# Designing a minibinder for a Nocardia testacea histidine phosphatase family protein

Target sequence: MIMIRHGATGDHARDDIQGPGGGPGLSPRGYRQALGVANRLVIGQEAISAVYSTPLTSAVQTARLIATALHLPLSYDLPAPDRTSHPDSVEPRSAEVRQMGECLERIIERHPGETVILVCHRASIIAAELYFRPAPLESATGAVDHAGITEWECVPVENPEPRLRRWQRLRHNDIAHRMFDALGE

Starting binder: SREREMERLMRRQSRAFSRVLAEQFGVDPDDDDDDDDGDDDDKRALFRELIITNFLMIYFLFRAFN

Folding the sequences together gives this model.
Amino acid sequence: MIMIRHGATGDHARDDIQGPGGGPGLSPRGYRQALGVANRLVIGQEAISAVYSTPLTSAVQTARLIATALHLPLSYDLPAPDRTSHPDSVEPRSAEVRQMGECLERIIERHPGETVILVCHRASIIAAELYFRPAPLESATGAVDHAGITEWECVPVENPEPRLRRWQRLRHNDIAHRMFDALGE
Amino acid sequence: SREREMERLMRRQSRAFSRVLAEQFGVDPDDDDDDDDGDDDDKRALFRELIITNFLMIYFLFRAFN
């Protein structure tokens, strides 16, 4: 599974298409970041089956670009972060970790042997890591940048109990597609 | 050739993004009228900037990952 943090947000366009969960939309920089990750995924020739997003506006706007670029179905079924906390600076609560984990398990069961894209938030990516690796947070994820790619693979299990999945992180916070300094960013 | 492959990719992605971005901003992707009066000008300018930027992004990414 490929997890992507939405592009940078701003107050620029009030009548842009919004997500059903509301929240701030992408800034011009955020749109450039979303285009960058969308094109990165097309050029990488990754075999992807679907795009999932949270219902929040910035994630929806990012996911629409990715789904269009890859010609994939898009749904808004991912849980949004707790709206009572600042989305960029707050660690996910235990309930949010469980909710994310249960959602990820349902998505994997719909897509056996397939790769999907999840467009989400910093708290979502941390919640997934805590679900996959319940180790102390000090050894945890590090930076989670806008349009950054964090990728997990379910390791094949020979055990007949599929609920005992093992997860391996293939990459974390890959922002190579944001390196367009020659473009006058 | 690789250059032809890149050019085909640029055209395909430009068409796809033009449609979705035009819908997002509420602009006509086929409108060549550059009437710069009012708030719609900012959205149209962003739309054009993103289409141009998309070509540059494909160029650099294609070369970086091939």

All structures and outcomes here are computed predictions, not measurements.

1. The template, meaning the best design so far, is initially the starting binder. Its Val20 touches target Arg64 and Thr68; its Met57 touches target Arg32, Leu35, Gly36 and Phe180. How should swapping valine 20 to serine and methionine 57 to leucine affect engagement? Result: Probably weaker engagement. Ser20 keeps only Thr68, and Leu57 trades Arg32 for target Met179. Reduced packing at either position could be responsible.

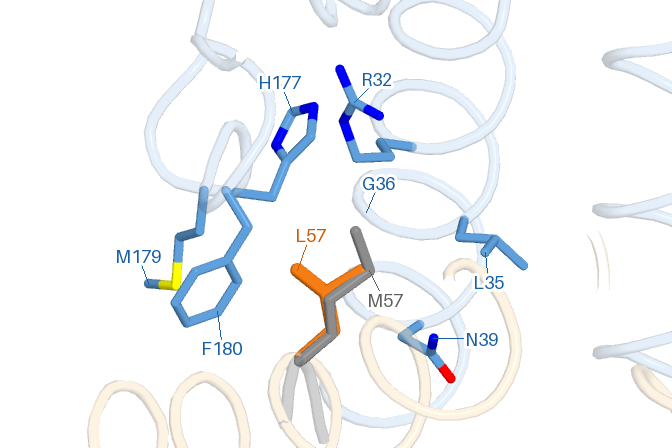
Methionine 57 to leucine near target Arg32, Leu35, Gly36 and Phe180, with the old side chain gray, the new one orange and target residues blue. Dashes in these pictures mark polar contacts in a single prediction; some don't hold up in repeat predictions, and the text doesn't count them.

2. Binder Met57 and Phe60 both touch target Phe180. If we change methionine 57 to tryptophan and phenylalanine 60 to alanine, should we expect improvement? Result: No, expect a steep decline. Trp57 leaves target Arg32 and Leu35 and reaches His177, Arg178 and Asp181, while Ala60 makes no lasting contact. Tryptophan may be too bulky here, though losing the phenylalanine could also matter.

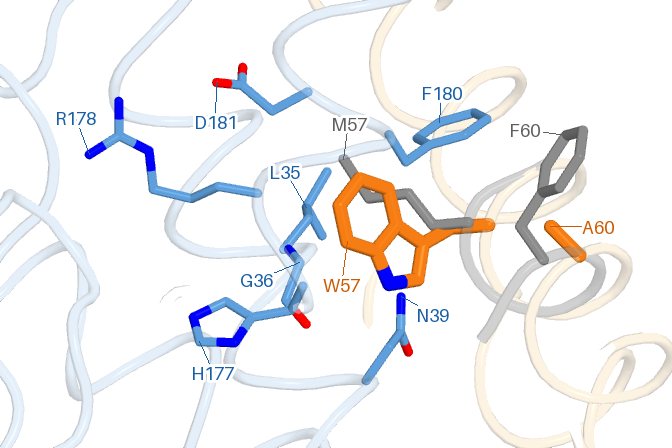
Methionine 57 to tryptophan and phenylalanine 60 to alanine, with target Gly36, His177 and Phe180.

3. Binder Gln13 rests against target Val42. Would swapping glutamine 13 to leucine give tighter or looser binding? Result: Tighter, by prediction, and this design becomes the template. Leu13 touches both Val42 and Ala69 of the target, and binder Phe17 and Val20 extend their packing. A nonpolar side chain probably suits this small hydrophobic patch better than an amide.

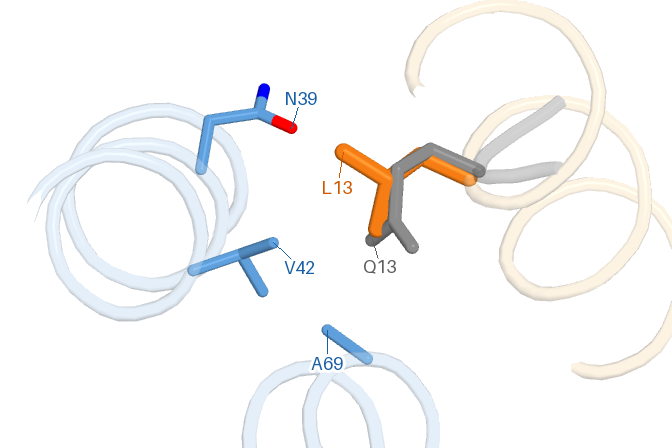
Glutamine 13 to leucine, with target Asn39, Val42 and Ala69.

4. Binder Leu21, in the first helix, lies against target Tyr31 and Leu65. Does changing leucine 21 to histidine compromise recognition? Result: Yes, predicted recognition suffers severely. No reliable bound arrangement emerges, so the new contacts are unknown. A polar ring is probably a poor substitute for leucine on this hydrophobic surface.

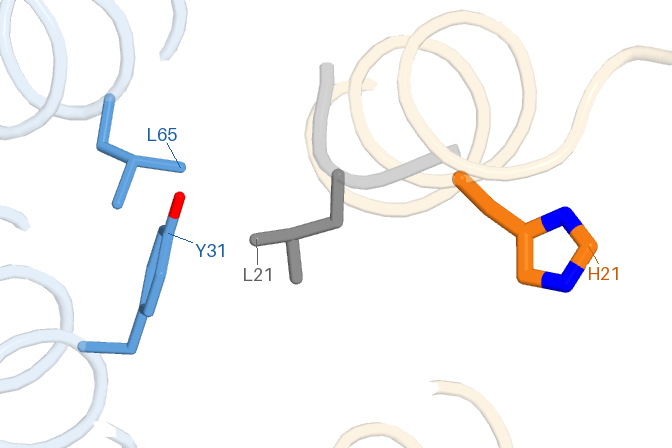
Leucine 21 to histidine, overlaid on the template's pose, with target Tyr31 and Leu65.

5. Binder Gln24 hydrogen-bonds to target Tyr31, Arg64 and the Ile17 backbone; binder Leu56 has no stable contact. Predict the consequence of glutamine 24 to phenylalanine with leucine 56 to glutamine. Result: Probably much weaker engagement, with no dependable placement of the binder. Phenylalanine cannot make glutamine's side-chain hydrogen bonds, a plausible cause, although neither swap is tested alone.

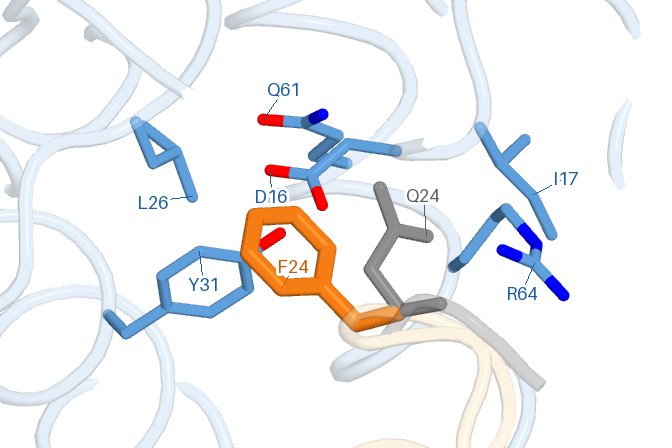
Glutamine 24 to phenylalanine, overlaid on the template's pose, with target Ile17, Tyr31, Gln61 and Arg64.

6. Binder Arg19 hydrogen-bonds to target Thr68, while binder Leu56 stays clear of the target. Should arginine 19 to threonine with leucine 56 to methionine improve the binder? Result: No, expect no meaningful change; the template stays. Thr19 loses the bond and Met56 only grazes target Phe180, suggesting that the arginine's bond is dispensable.

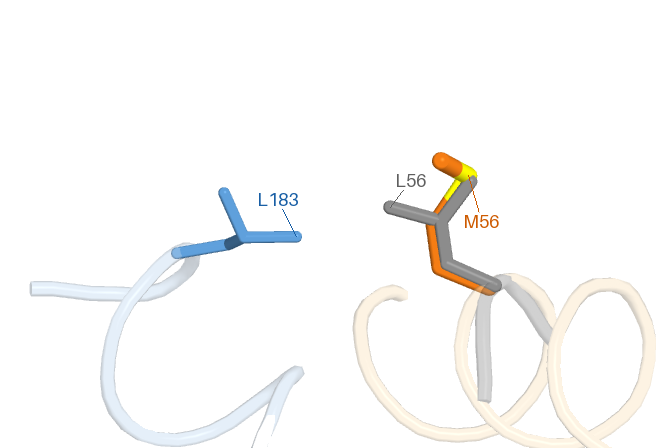
Leucine 56 to methionine, with target Leu183.

7. Binder Leu61, in the second helix, touches target Asn39 and His177. Does leucine 61 to glutamine tighten or loosen binding? Result: Neither; it is predicted to bind about as well, and the template stays. Gln61 hydrogen-bonds to target Asn39 and the Gly36 backbone. These bonds may just repay the cost of burying a polar group.

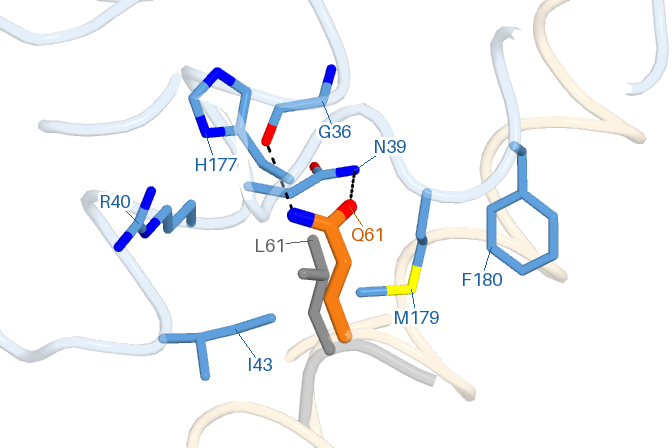
Leucine 61 to glutamine, with target Gly36, Asn39, His177 and Met179.

8. Binder Phe25 touches target Tyr31, and binder Met57 meets target Arg32, Leu35, Gly36 and Phe180. Do phenylalanine 25 to leucine and methionine 57 to glutamine compromise recognition? Result: No, predicted recognition improves, and both swaps enter the template. Leu25 retains Tyr31. Gln57 still touches Leu35 and hydrogen-bonds to target Asn39 and the backbones of Arg32, Gly36 and Met179. Satisfying these polar groups is an attractive explanation, but the gain belongs to the pair.

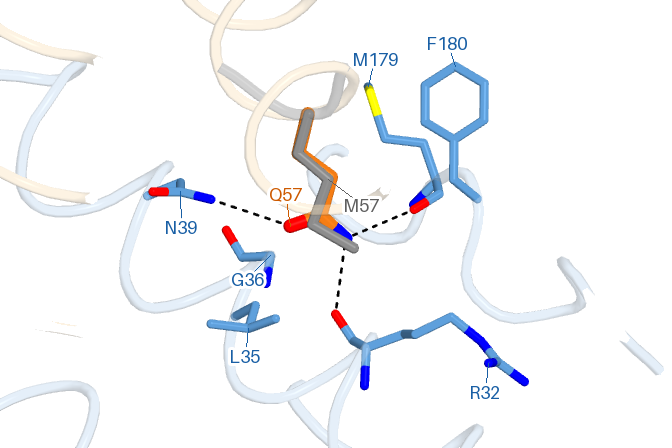
Methionine 57 to glutamine, with target Arg32, Gly36, Asn39 and Met179.

9. Binder Asn54 hydrogen-bonds to target Asn39. What follows from swapping asparagine 54 to threonine? Result: Probably no change in engagement, so Asn54 stays. Thr54 only brushes target Leu35 and Asn39. The lost bond may matter little because binder Gln57 also bonds to Asn39.

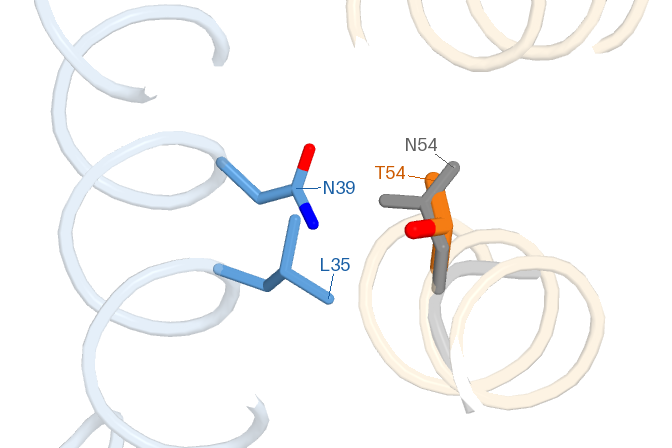
Asparagine 54 to threonine, with target Leu35 and Asn39.

10. Binder Gln24 hydrogen-bonds to target Gln18 and Tyr31, and binder Gln57 holds its polar network around target Gly36. If we introduce glutamine 24 to isoleucine and glutamine 57 to tryptophan, should we expect improvement? Result: No, expect a large decline. Ile24 touches Tyr31 without bonding to it; Trp57 merely rests on target Gly36, Phe180 and Asp181. The added packing apparently cannot replace the amides' hydrogen bonds.

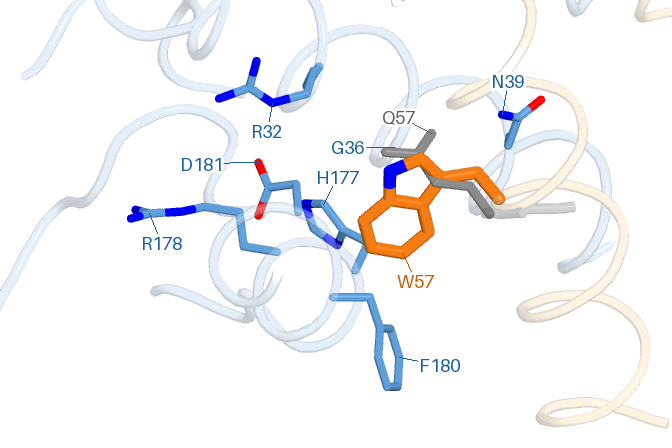
Glutamine 57 to tryptophan, with target Gly36, Phe180 and Asp181.

11. Binder Leu13 covers target Val42 and Ala69. Would leucine 13 to phenylalanine bind more tightly or more loosely? Result: Far more loosely, by prediction. Phe13 keeps both partners and adds target Asn39, but binder Phe17 loses target Ala38 and Asn39, and binder Leu9 loses target Ile43. The larger ring probably crowds its neighbours out of place.

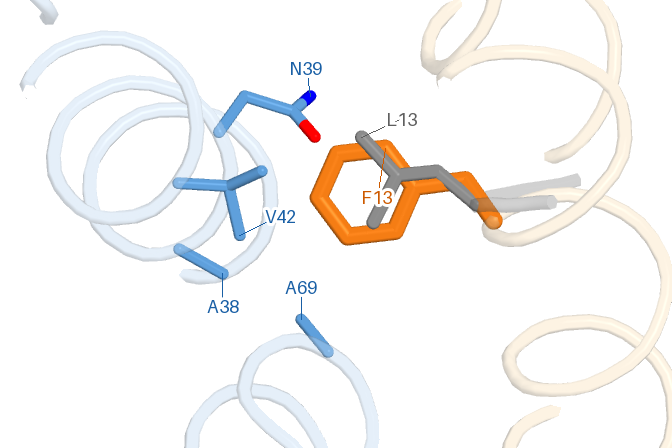
Leucine 13 to phenylalanine, with target Ala38, Asn39, Val42 and Ala69.

12. Binder Leu50 touches target Tyr31, Arg32 and Leu35; binder Leu61 now touches target Asn39, Ile43, His177 and Met179. Do leucine 50 to valine and leucine 61 to threonine compromise recognition? Result: Yes, predicted recognition declines. Val50 reaches only Tyr31, and Thr61 only target Arg40 and Ile43. Either side chain may be too short for its site.

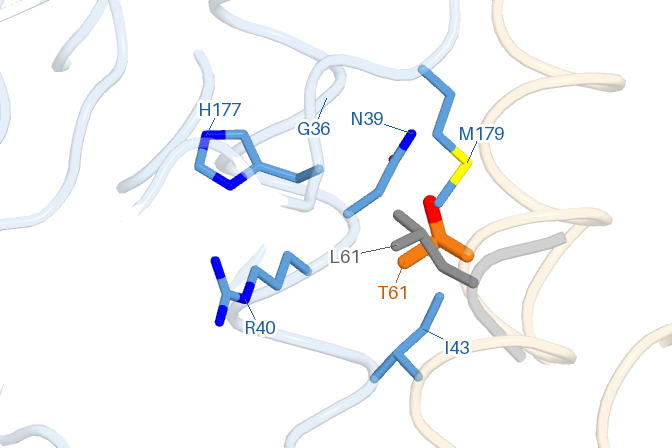
Leucine 61 to threonine, with target Arg40, Ile43, His177 and Met179.

13. Binder Leu13 meets target Val42 and Ala69, and binder Phe65 meets target Arg40, Ile43 and Gly44. Predict the consequence of leucine 13 to asparagine with phenylalanine 65 to tyrosine. Result: Probably much weaker engagement. Asn13 abandons its patch and hydrogen-bonds to target Asn39. Tyr65 keeps Ile43 and Gly44 and bonds to Arg40. Lost hydrophobic cover at 13 seems the likelier cause, though it is not isolated.

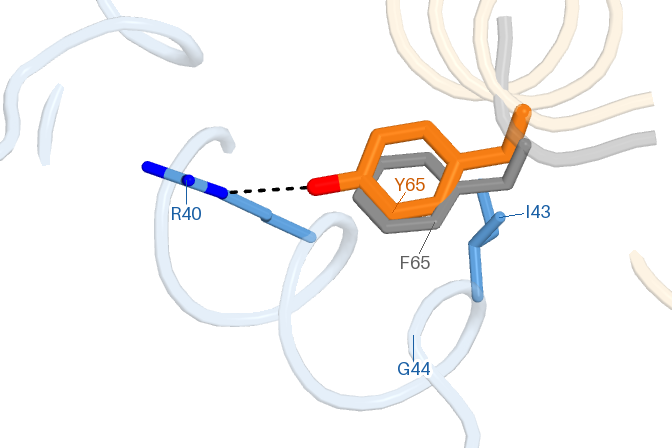
Phenylalanine 65 to tyrosine, with target Arg40, Ile43 and Gly44.

14. Binder Phe17 nestles among target Leu35, Ala38, Asn39, Leu65, Thr68 and Ala69, with binder Leu21 nearby on target Tyr31 and Leu65. Should phenylalanine 17 to aspartate with leucine 21 to isoleucine improve the binder? Result: No, expect a sharp decline, with no trustworthy bound structure. Burying a charge in this largely nonpolar pocket is probably costly, and isoleucine's different branching may contribute.

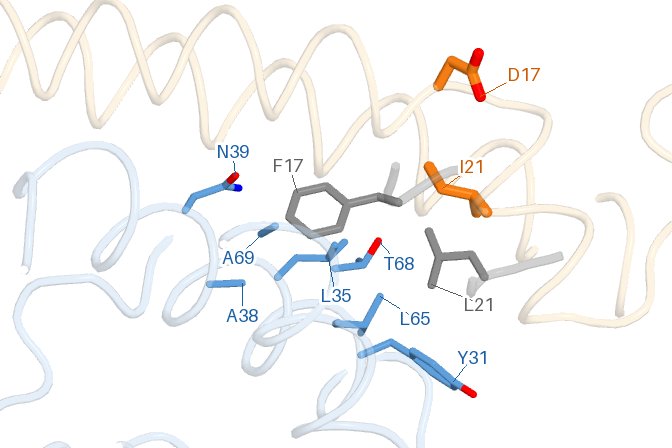
Phenylalanine 17 to aspartate and leucine 21 to isoleucine, overlaid on the template's pose, with target Tyr31, Leu35, Leu65 and Ala69.

15. Binder Glu49 only skims target Arg32. Does glutamate 49 to serine tighten or loosen binding? Result: Neither; predicted binding is similar, and the template stays. Ser49 makes equally faint contact, so this position probably contributes little.

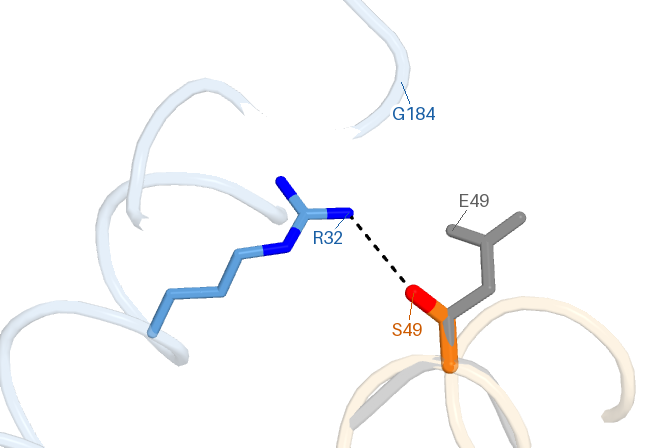
Glutamate 49 to serine, with target Arg32 and Gly184.

16. Binder Leu21 touches target Tyr31 and Leu65, and binder Leu56 now touches target Phe180. Do leucine 21 to tyrosine and leucine 56 to phenylalanine compromise recognition? Result: Yes, severely, according to the prediction. Phe56 keeps Phe180, but Tyr21 trades Tyr31 for target Leu35, and binder Phe17 and Val20 lose contacts. The ring at 21 may disturb the first helix's fit, though the swaps cannot be separated.

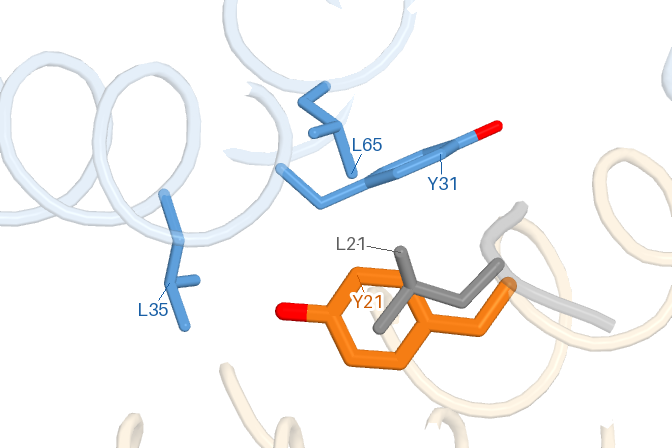
Leucine 21 to tyrosine, with target Tyr31, Leu35 and Leu65.

17. Binder Leu61 sits against target Asn39, Ile43, His177 and Met179, while binder Phe62 grazes Ile43. How should leucine 61 to arginine with phenylalanine 62 to methionine affect engagement? Result: Probably much weaker engagement. Met62 remains marginal, while Arg61 trades Met179 for target Arg40. Since neutral glutamine is tolerated at 61, repulsion between the arginines is plausible, though unproven.

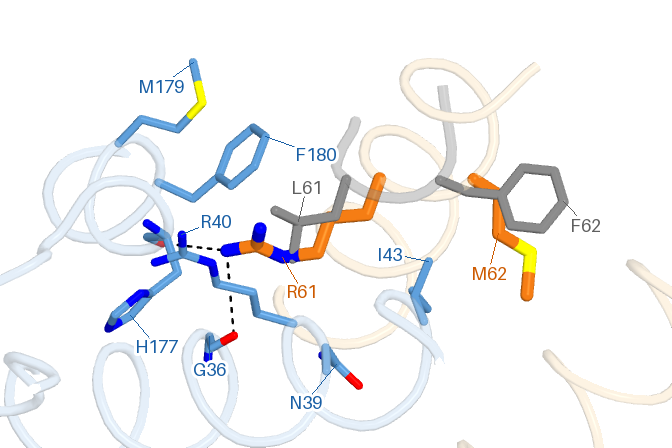
Leucine 61 to arginine and phenylalanine 62 to methionine, with target Asn39, Arg40, Ile43 and His177.

18. Binder Leu13 rests on target Val42 and Ala69. If we introduce leucine 13 to aspartate, should we expect improvement? Result: No, expect a large decline. Asp13 leaves both partners and only brushes target His71, while binder Leu9, Arg12 and Phe17 lose contacts. A short, charged side chain probably cannot settle on this nonpolar patch.

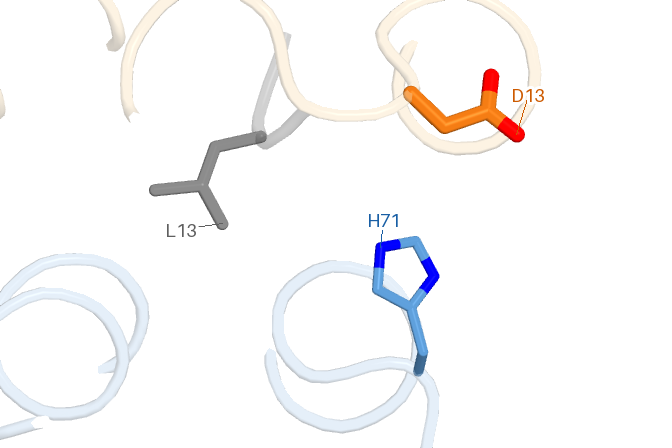
Leucine 13 to aspartate, with the template overlaid on the new pose and target His71 shown.

The best design overall is design 8, which carries Leu13, Leu25 and Gln57 and has a confidently predicted interface.

Final binder: SREREMERLMRRLSRAFSRVLAEQLGVDPDDDDDDDDGDDDDKRALFRELIITNFLQIYFLFRAFN

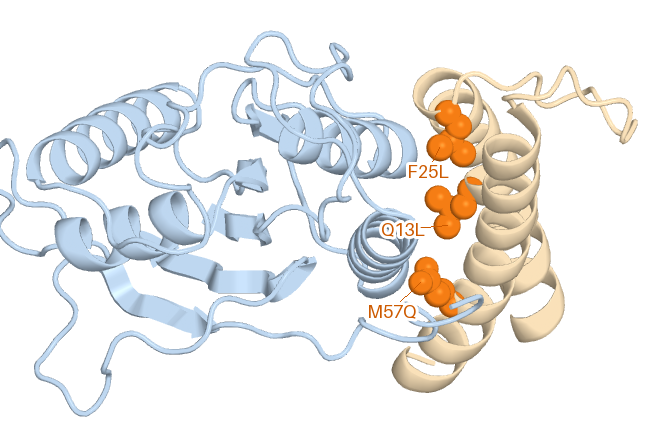
The final complex, with the target pale blue, the binder pale orange and side chains that differ from the start as orange spheres.

The predictions favor a closely fitted hydrophobic face on the binder's first helix: Leu13 on target Val42 and Ala69, Phe17 in the pocket between target Leu35 and Leu65, and Leu21 on target Tyr31 and Leu65. Single swaps argue against phenylalanine or aspartate at 13 and histidine at 21. Paired swaps suggest keeping Phe17, Val20 and the hydrogen-bonding Gln24.

On the second helix, they favor glutamine at 57 to bond with target Asn39 and nearby backbone, a gain seen together with Leu25. Position 61 accepts leucine or glutamine, and leucine appears to suit 50. Paired swaps caution against tryptophan at 57, arginine at 61 and shorter side chains at 50 and 61. Binder positions 19, 49 and 54 appear more forgiving.